# Reading a nanobody interface on a type III secretion chaperone

## The leucine on the helix

The residue to find first on this target is a leucine, exposed on a helix and ringed by other greasy side chains, with arginines further out. The target is a type III secretion system chaperone from Aquibium, a member of a family that typically binds secreted proteins before export. The binder is a nanobody, a single antibody domain that makes contact mainly through three loops, CDR1 to CDR3.

Target sequence: MSNAHHLFSILAEAAGDRSLSLGRDGQASIPIGRDLTVHVTQVDDRALELSVRIPQLDRPDRAAMIEILEVNAAASPREAGSLALDGHEVIYRERWIAGDMRPDVAGRRYDALMALARRWRGGGAADLLERARRRREADARPPAWSEEPPLDEDGEPVNAEPVMIRI

Starting nanobody sequence: EVQLVESGGGLVQAGGSLRLFCAASGFVFNMPSVAWLRQAPGKRREWVALILSEYADLYADSVKDRFTISRDNAKNTVSLQMNSLKPEDTAIYFCARSLNFAGDLWGQGTQVTVSS

Co-folded model of the target and the binder:
Amino acid sequence: MSNAHHLFSILAEAAGDRSLSLGRDGQASIPIGRDLTVHVTQVDDRALELSVRIPQLDRPDRAAMIEILEVNAAASPREAGSLALDGHEVIYRERWIAGDMRPDVAGRRYDALMALARRWRGGGAADLLERARRRREADARPPAWSEEPPLDEDGEPVNAEPVMIRI
Amino acid sequence: EVQLVESGGGLVQAGGSLRLFCAASGFVFNMPSVAWLRQAPGKRREWVALILSEYADLYADSVKDRFTISRDNAKNTVSLQMNSLKPEDTAIYFCARSLNFAGDLWGQGTQVTVSS
Repeated sequence: MSNAHHLFSILAEAAGDRSLSLGRDGQASIPIGRDLTVHVTQVDDRALELSVRIPQLDRPDRAAMIEILEVNAAASPREAGSLALDGHEVIYRERWIAGDMRPDVAGRRYDALMALARRWRGGGAADLLERARRRREADARPPAWSEEPPLDEDGEPVNAEPVMIRI
Repeated sequence: EVQLVESGGGLVQAGGSLRLFCAASGFVFNMPSVAWLRQAPGKRREWVALILSEYADLYADSVKDRFTISRDNAKNTVSLQMNSLKPEDTAIYFCARSLNFAGDLWGQGTQVTVSS
């Protein structure tokens, strides 16, 4: 018993605003304070997807992408969602399924989502970006050899040596 | 919403090869990022490979140089070529768009079993 509209009414109660409703396109936005918005999309008759943007991680480069993958792979089975990429935007996303969401469960899940979103925006993103920076520095070190020697200020090779291994 | 369906799994001897497919169903193709992940019984899930439109492909260290991810936009598919398979590659393989690894969103996946 339950469909996505009933599920949304449970979410609206957990968010403390029973006047909230899905738009005709199956979407809603729930502002939380000044700087956080929970985006809601109806994905089918029985499911809503909740997401929060983590703008500090937008347009992740290769190193940040690997760190996002490692975070998601290490996530506890008890976590309801994961980081995801929507275009060039990084979001934390979880899905609510009708039938799984009694009001008391939904309240706890909503509070957990809020805490997790604030943790990501407060310091979690910075920690991830620091790990990505370390990865970029490790990847940028030249190999023991390379096909193309480094160039000086004039664009001329510096200390060119025979290169034995292609990377 | 675009749904992804995995196929191509099966039983193979160690050292053999398989090619997995991840097909988009429904509407217009738009798969800017697709990841393969796997989960063996009793093990935590792990990412395997990722293809992005703006980056070189990414591979987990355990499969690097043995697996190749590729995309065919005309067919709305992403594939994972798996060579030199080992028994530890035995798992259910899933594909996910937009790096979405949430466990409740996984479909059935496709089973790969590598016998020694």

Residues are numbered straight along each chain, not by an antibody scheme. The leucine is target Leu69. In the starting model, binder Trp47, Leu50 and Phe101 all lie against it, while binder Leu52, Tyr55, Leu58 and Leu99 gather around target Met65 nearby. Everything here, structures and outcomes alike, is computed rather than measured: a model predicts each complex, and its own score for the interface stands in for binding.

Each mutant below is built on the current lead, which at first is the starting nanobody.

## CDR1 and the ends of CDR3

The first mutant carries V28S, in CDR1. Val28 has no lasting contact with the target. With V28S in place, the target is predicted to be engaged about as well as by the current lead, which stays unchanged. Ser28 has no lasting contact either, so swapping a greasy side chain for a small polar one here probably matters little because the position lies outside the interface.

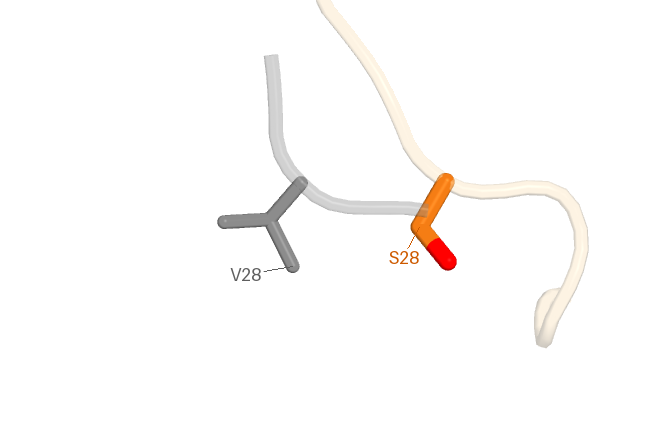
V28S, with the old side chain in gray and the new one in orange; target residues would be blue, but none is close enough to be drawn. These views use one predicted model apiece and draw its polar contacts as dashes; the description keeps to bonds found in a majority of the models.

Next comes L99R, in CDR3. Leu99 rests against target Met65, and its backbone hydrogen-bonds to target Asn72. L99R: a worse binder, by prediction, so the lead keeps Leu99. The model cannot place this mutant with confidence, which means its contacts can't be read. A likely reason is that a long, charged side chain is a poor replacement for leucine in greasy surroundings.

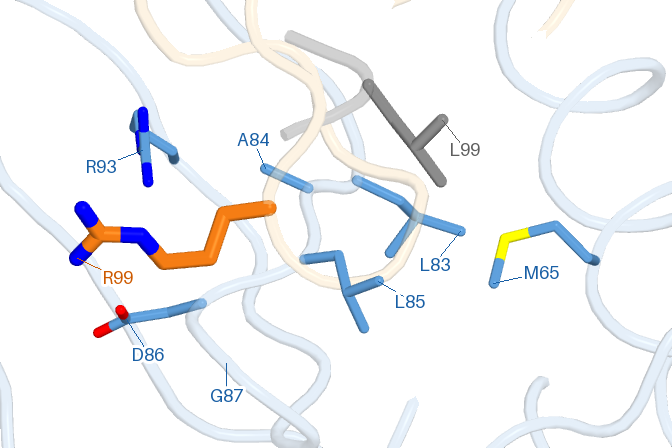
L99R laid onto the earlier design's pose, near target Met65, Leu83, Ala84, Leu85 and Arg93.

The third mutant has A102Y, also in CDR3, where Ala102 touches target Gly81. The interaction made by the A102Y variant is predicted to keep roughly the strength of the current lead, and Ala102 stays. Tyr102 still meets Gly81 and adds target Ser82. The extra contact appears to be worth little overall.

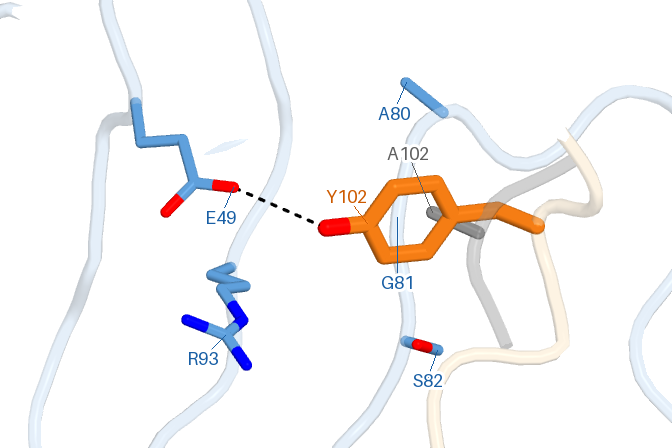
A102Y, near target Glu49, Ala80, Gly81, Ser82 and Arg93.

## CDR2 beside Arg62

A56D changes a CDR2 residue that only grazes target Arg62. It seems that the A56D variant binds the target more strongly than the current lead, according to the model, and it becomes the new lead. Surprisingly, Asp56 forms no lasting contact of its own. Elsewhere, the side chain of binder Arg45 gains a hydrogen bond to the backbone of target Ala75. A negative charge in the neighborhood of Arg62 may help by general attraction, but the contacts don't settle the matter.

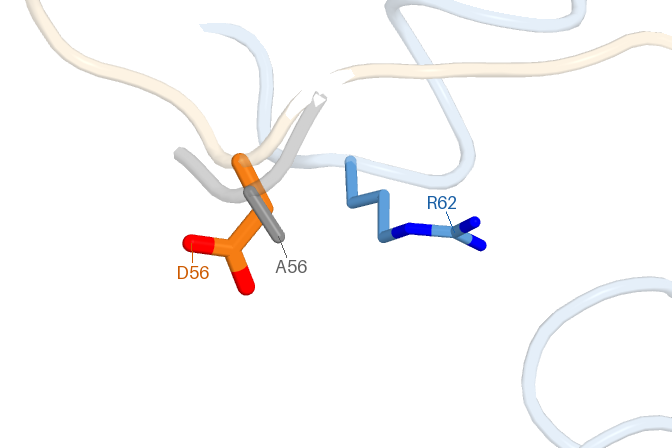
A56D, near target Arg62.

## CDR3 between the helix and the strand

The next mutant returns to position 99 with L99D. In the current lead, Leu99 lies against target Met65, Leu69 and Ala84, and keeps its backbone hydrogen bond to Asn72. With L99D in place, the target is predicted to be engaged worse than by the current lead, which is retained. The pose shifts, and Asp99 only brushes target Arg93. Binder Asp104 gains a salt bridge with target Arg95, but binder Glu1 loses its own to that same arginine, the Arg45 hydrogen bond to Ala75 goes, and Phe101 leaves Asn72. Like Arg99 before it, Asp99 puts a charge where leucine had greasy company, which probably explains the drop.

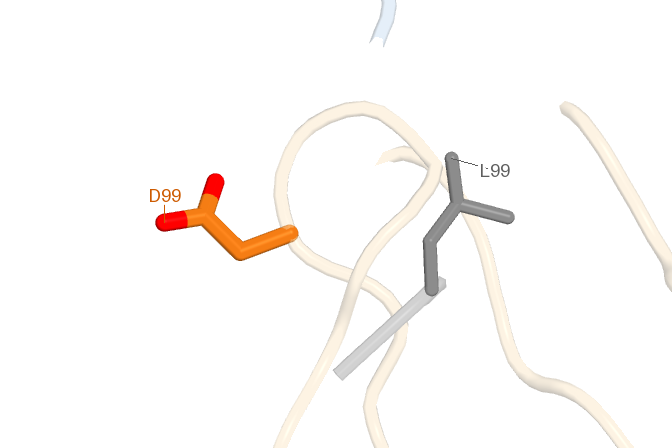
L99D, with the old binder laid onto the new pose; no target residue is close enough to be drawn.

Two mutations then arrive together, N100G and G103F. Asn100 grazes target Ser82, and Gly103 has no lasting contact. N100G with G103F: a better binder, by prediction, and the new lead. The pose shifts again. Gly100 now shares a backbone-to-backbone hydrogen bond with target Leu85, while Phe103 lies against target Leu69, Asn72 and Ala73. Binder Leu37 reaches Ala73, the Arg45 side chain hydrogen-bonds to that residue's backbone, and Phe101 reaches Met65. Some contacts are given up, including the salt bridge from Glu1 to Arg95 and the packing of Leu52 against Met65. The added aromatic surface plausibly contributes, but the pair can't be divided into separate shares of credit.

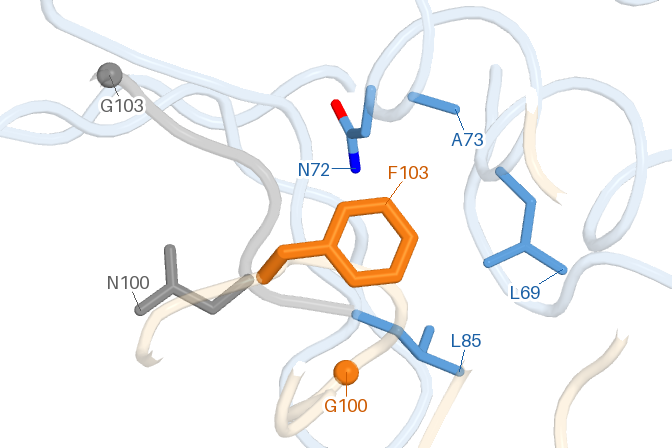
N100G and G103F, with the old binder laid onto the new pose, near target Leu69, Asn72, Ala73 and Leu85.

## Arg62 and the strand at Leu85

L58E is a CDR2 mutation. Leu58 lies along target Arg62. The interaction made by the L58E variant is predicted to keep about the strength of the current lead, so Leu58 remains. Glu58 still lies along Arg62 and adds a salt bridge to it. Perhaps the new charge pairing only makes up for the greasy surface lost with leucine.

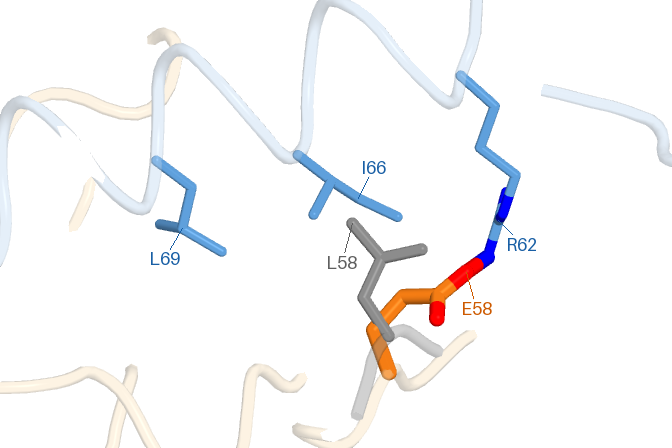
L58E, near target Arg62, Ile66 and Leu69.

Another pair follows in CDR3, G100V with F103I. Gly100 holds the backbone hydrogen bond to Leu85, and Phe103 covers Leu69, Asn72 and Ala73. It seems that the G100V and F103I variant binds the target far less strongly than the current lead, in the model's estimate, and the lead stands. No trustworthy pose comes out, so there are no contacts to compare. Both changes alter side-chain size, one upward from glycine and one downward from phenylalanine, and either could be to blame.

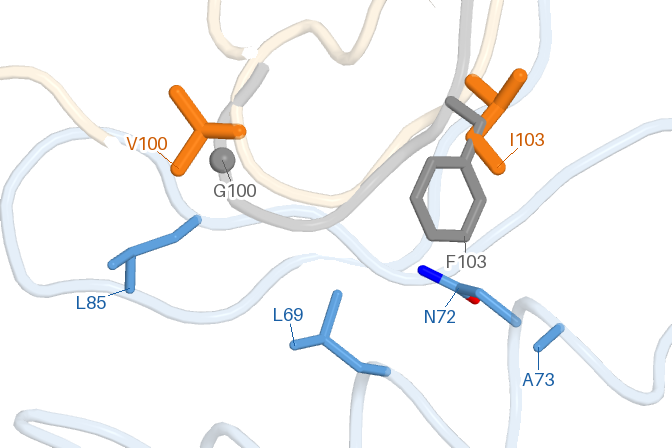
G100V and F103I, near target Leu69, Asn72, Ala73 and Leu85.

Y55T is next, in CDR2, where Tyr55 lies against target Met65. With Y55T in place, the target is predicted to be engaged better than by the current lead, and this mutant takes over as lead. Thr55 itself makes no lasting contact. What appears instead is a salt bridge between its neighbor, binder Asp56, and target Arg62. The smaller side chain may leave Asp56 freer to pair with the arginine.

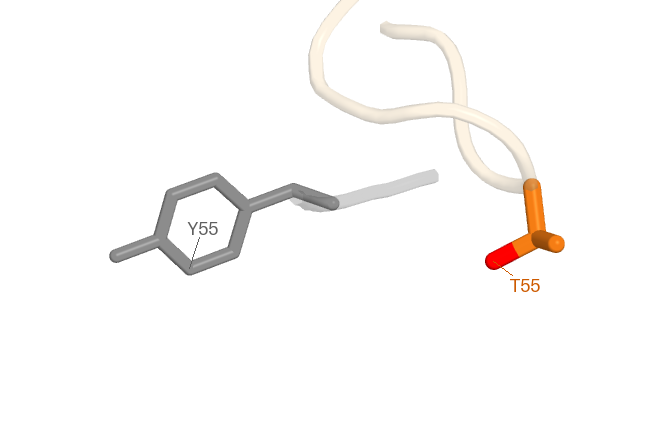
Y55T, with the old binder laid onto the new pose; no target residue is close enough to be drawn.

## The greasy floor under CDR3

The next mutant combines G100A and F101N. Gly100 bonds backbone to backbone with Leu85. Phe101 sits among target Met65, Ile68, Leu69 and Leu85, and its backbone hydrogen-bonds to Asn72. G100A with F101N: a much worse binder, by prediction, and the lead is kept. Both backbone bonds survive, and Ala100 even touches Leu85, but Asn101 no longer reaches Met65 or Ile68. A polar side chain probably suits this greasy floor badly, though the part played by Ala100 can't be separated out.

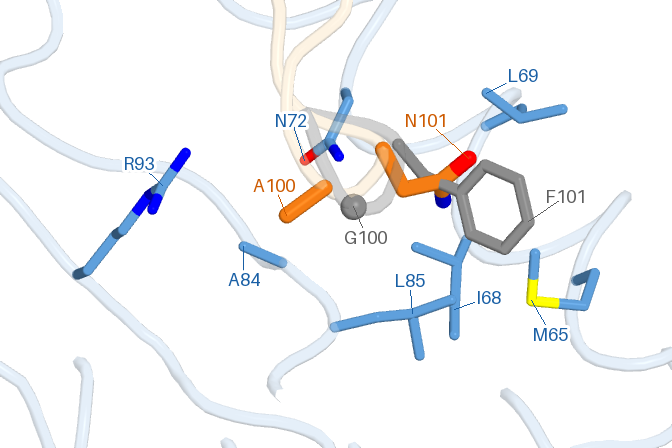
G100A and F101N, near target Met65, Ile68, Leu69, Asn72, Ala84, Leu85 and Arg93.

L52P and F103W come as a pair from two different loops. Leu52, in CDR2, grazes Arg62 and Met65; Phe103 covers Leu69, Asn72 and Ala73. The interaction made by the L52P and F103W variant is predicted to lose a great deal of strength against the current lead, which carries on. Pro52 has no lasting contact, and Trp103 keeps only Leu69. Binder Trp47 also leaves Ala73, and the salt bridge from Asp56 to Arg62 is gone. Tryptophan is aromatic but larger than phenylalanine, so it may fit poorly, yet the proline could be equally responsible.

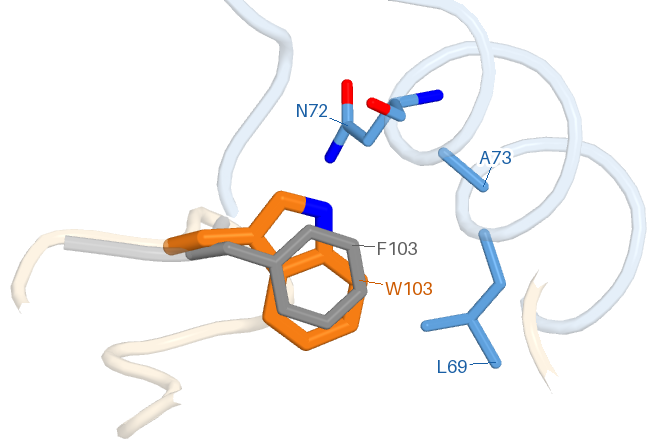
F103W, from the mutant that also carries L52P, near target Leu69, Asn72 and Ala73.

F101L is joined by D104E, both in CDR3. Phe101 has the contacts just described, and Asp104 grazes target Arg93. It seems that the F101L and D104E variant binds the target about as strongly as the current lead, as modelled, and the lead does not change. Leu101 keeps every contact Phe101 had, and Glu104 still grazes Arg93. Both swaps preserve character, greasy for greasy and acid for acid, which likely accounts for the even result.

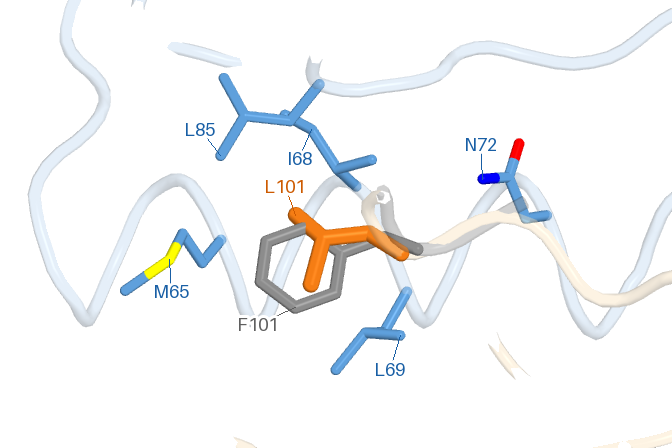
F101L, from the mutant that also carries D104E, near target Met65, Ile68, Leu69, Asn72 and Leu85.

## All three loops revisited

P32N is in CDR1, where Pro32 has no lasting contact. With P32N in place, the target is predicted to be engaged about as well as by the current lead, which again stays. Asn32 makes no lasting contact either, in keeping with a position outside the interface.

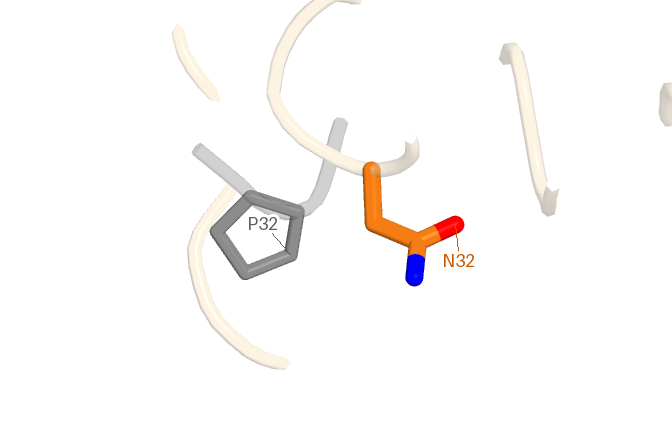
P32N; no target residue is close enough to be drawn.

D56Q then appears alongside F101L. Asp56 holds the salt bridge to Arg62, and Phe101 its greasy cluster. D56Q with F101L: no real change in binding, by prediction, and the lead holds. Gln56, which is uncharged, makes no lasting contact, and the backbone hydrogen bond from binder Asp57 to Arg62 is lost too. Leu101 again keeps all of Phe101's contacts, and binder Arg44 comes to rest against target Ala74. Why losing the salt bridge costs so little is not clear from the contacts.

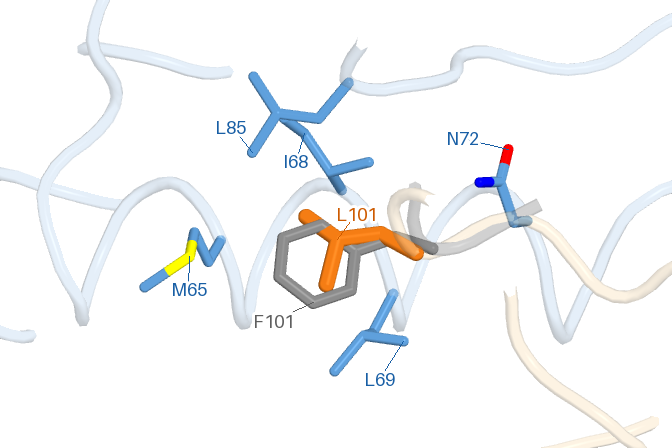
F101L, from the mutant that also carries D56Q, near target Met65, Ile68, Leu69, Asn72 and Leu85.

L99F is paired with F101V. In the current lead, Leu99 only grazes Ala84, while Phe101 holds its full cluster. The interaction made by the L99F and F101V variant is predicted to lose much of its strength against the current lead, which remains. Phe99 has no lasting contact, Val101 no longer reaches Leu85, and the backbone bond between Gly100 and Leu85 breaks. The smaller valine may fill the site less well, but the larger Phe99 may also disturb the loop.

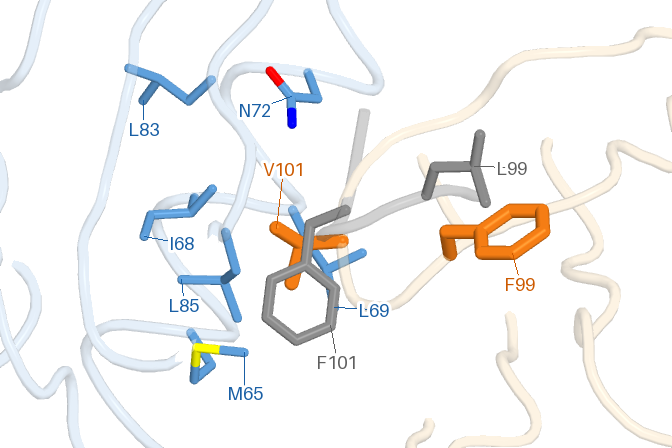
L99F and F101V, near target Met65, Ile68, Leu69, Asn72, Leu83 and Leu85.

G100L comes alone. Gly100 supplies the backbone bond to Leu85. It seems that the G100L variant binds the target far less strongly than the current lead, again by prediction, so Gly100 stays. Leu100 keeps that bond and also lies against Leu85, but Phe103 loses its contact with Leu69. The likely reason is size: a bulky side chain here seems to crowd the loop.

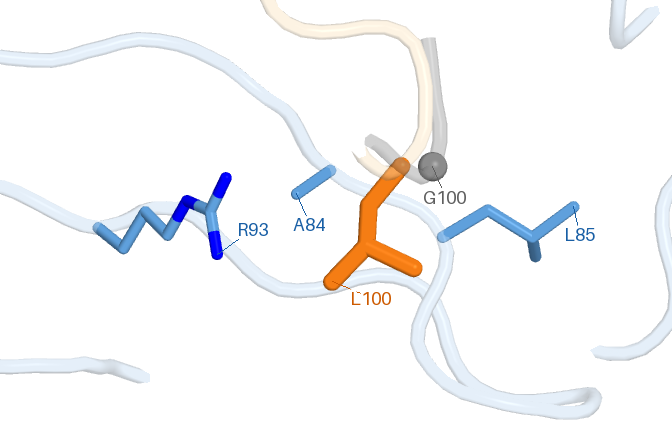
G100L, near target Ala84, Leu85 and Arg93.

## The assembled interface

The best design overall is the Y55T mutant, which also carries A56D, N100G and G103F. It is predicted to bind far better than the starting nanobody.

Final nanobody sequence: EVQLVESGGGLVQAGGSLRLFCAASGFVFNMPSVAWLRQAPGKRREWVALILSETDDLYADSVKDRFTISRDNAKNTVSLQMNSLKPEDTAIYFCARSLGFAFDLWGQGTQVTVSS

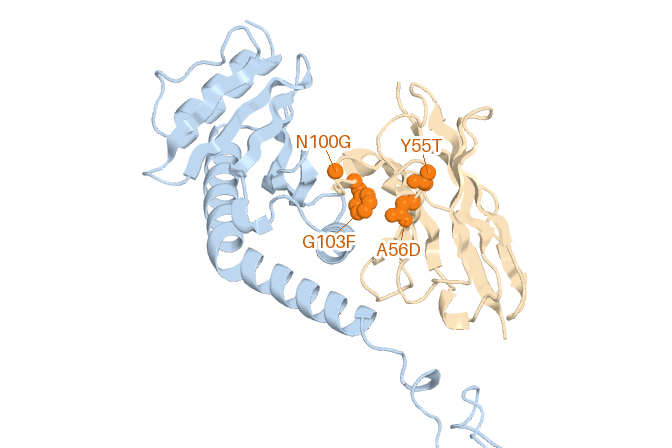
The whole final complex, with the target pale blue, the binder pale orange and the side chains that differ from the start shown as orange spheres.

## What this target wants from a binder

The predictions favor a greasy core set on Leu69 and its neighbors. Position 101 wants a large nonpolar side chain: phenylalanine and leucine serve about equally, while asparagine and valine appear only in much weaker pairs. At 103, phenylalanine is the best choice seen, though its gain came together with Gly100, and isoleucine and tryptophan were each tested alongside another change. Binder Trp47 and Leu50 also meet Leu69, but neither was varied.

Position 100 favors glycine. Leucine alone is predicted to be far worse, and the pairs containing alanine or valine fit the same picture without proving it. Position 99 favors leucine over either charge, with phenylalanine unresolved.

Near Arg62, an acid at 56 is favored over alanine, but the salt bridge doesn't look essential. Threonine is preferred to tyrosine at 55, and 58 accepts leucine or glutamate. Proline at 52 is doubtful, since it was seen only beside F103W. Positions 28 and 32 tolerate the changes tried, as does 102, so they offer little leverage. Above all, the predictions advise against charge at 99 and bulk at 100.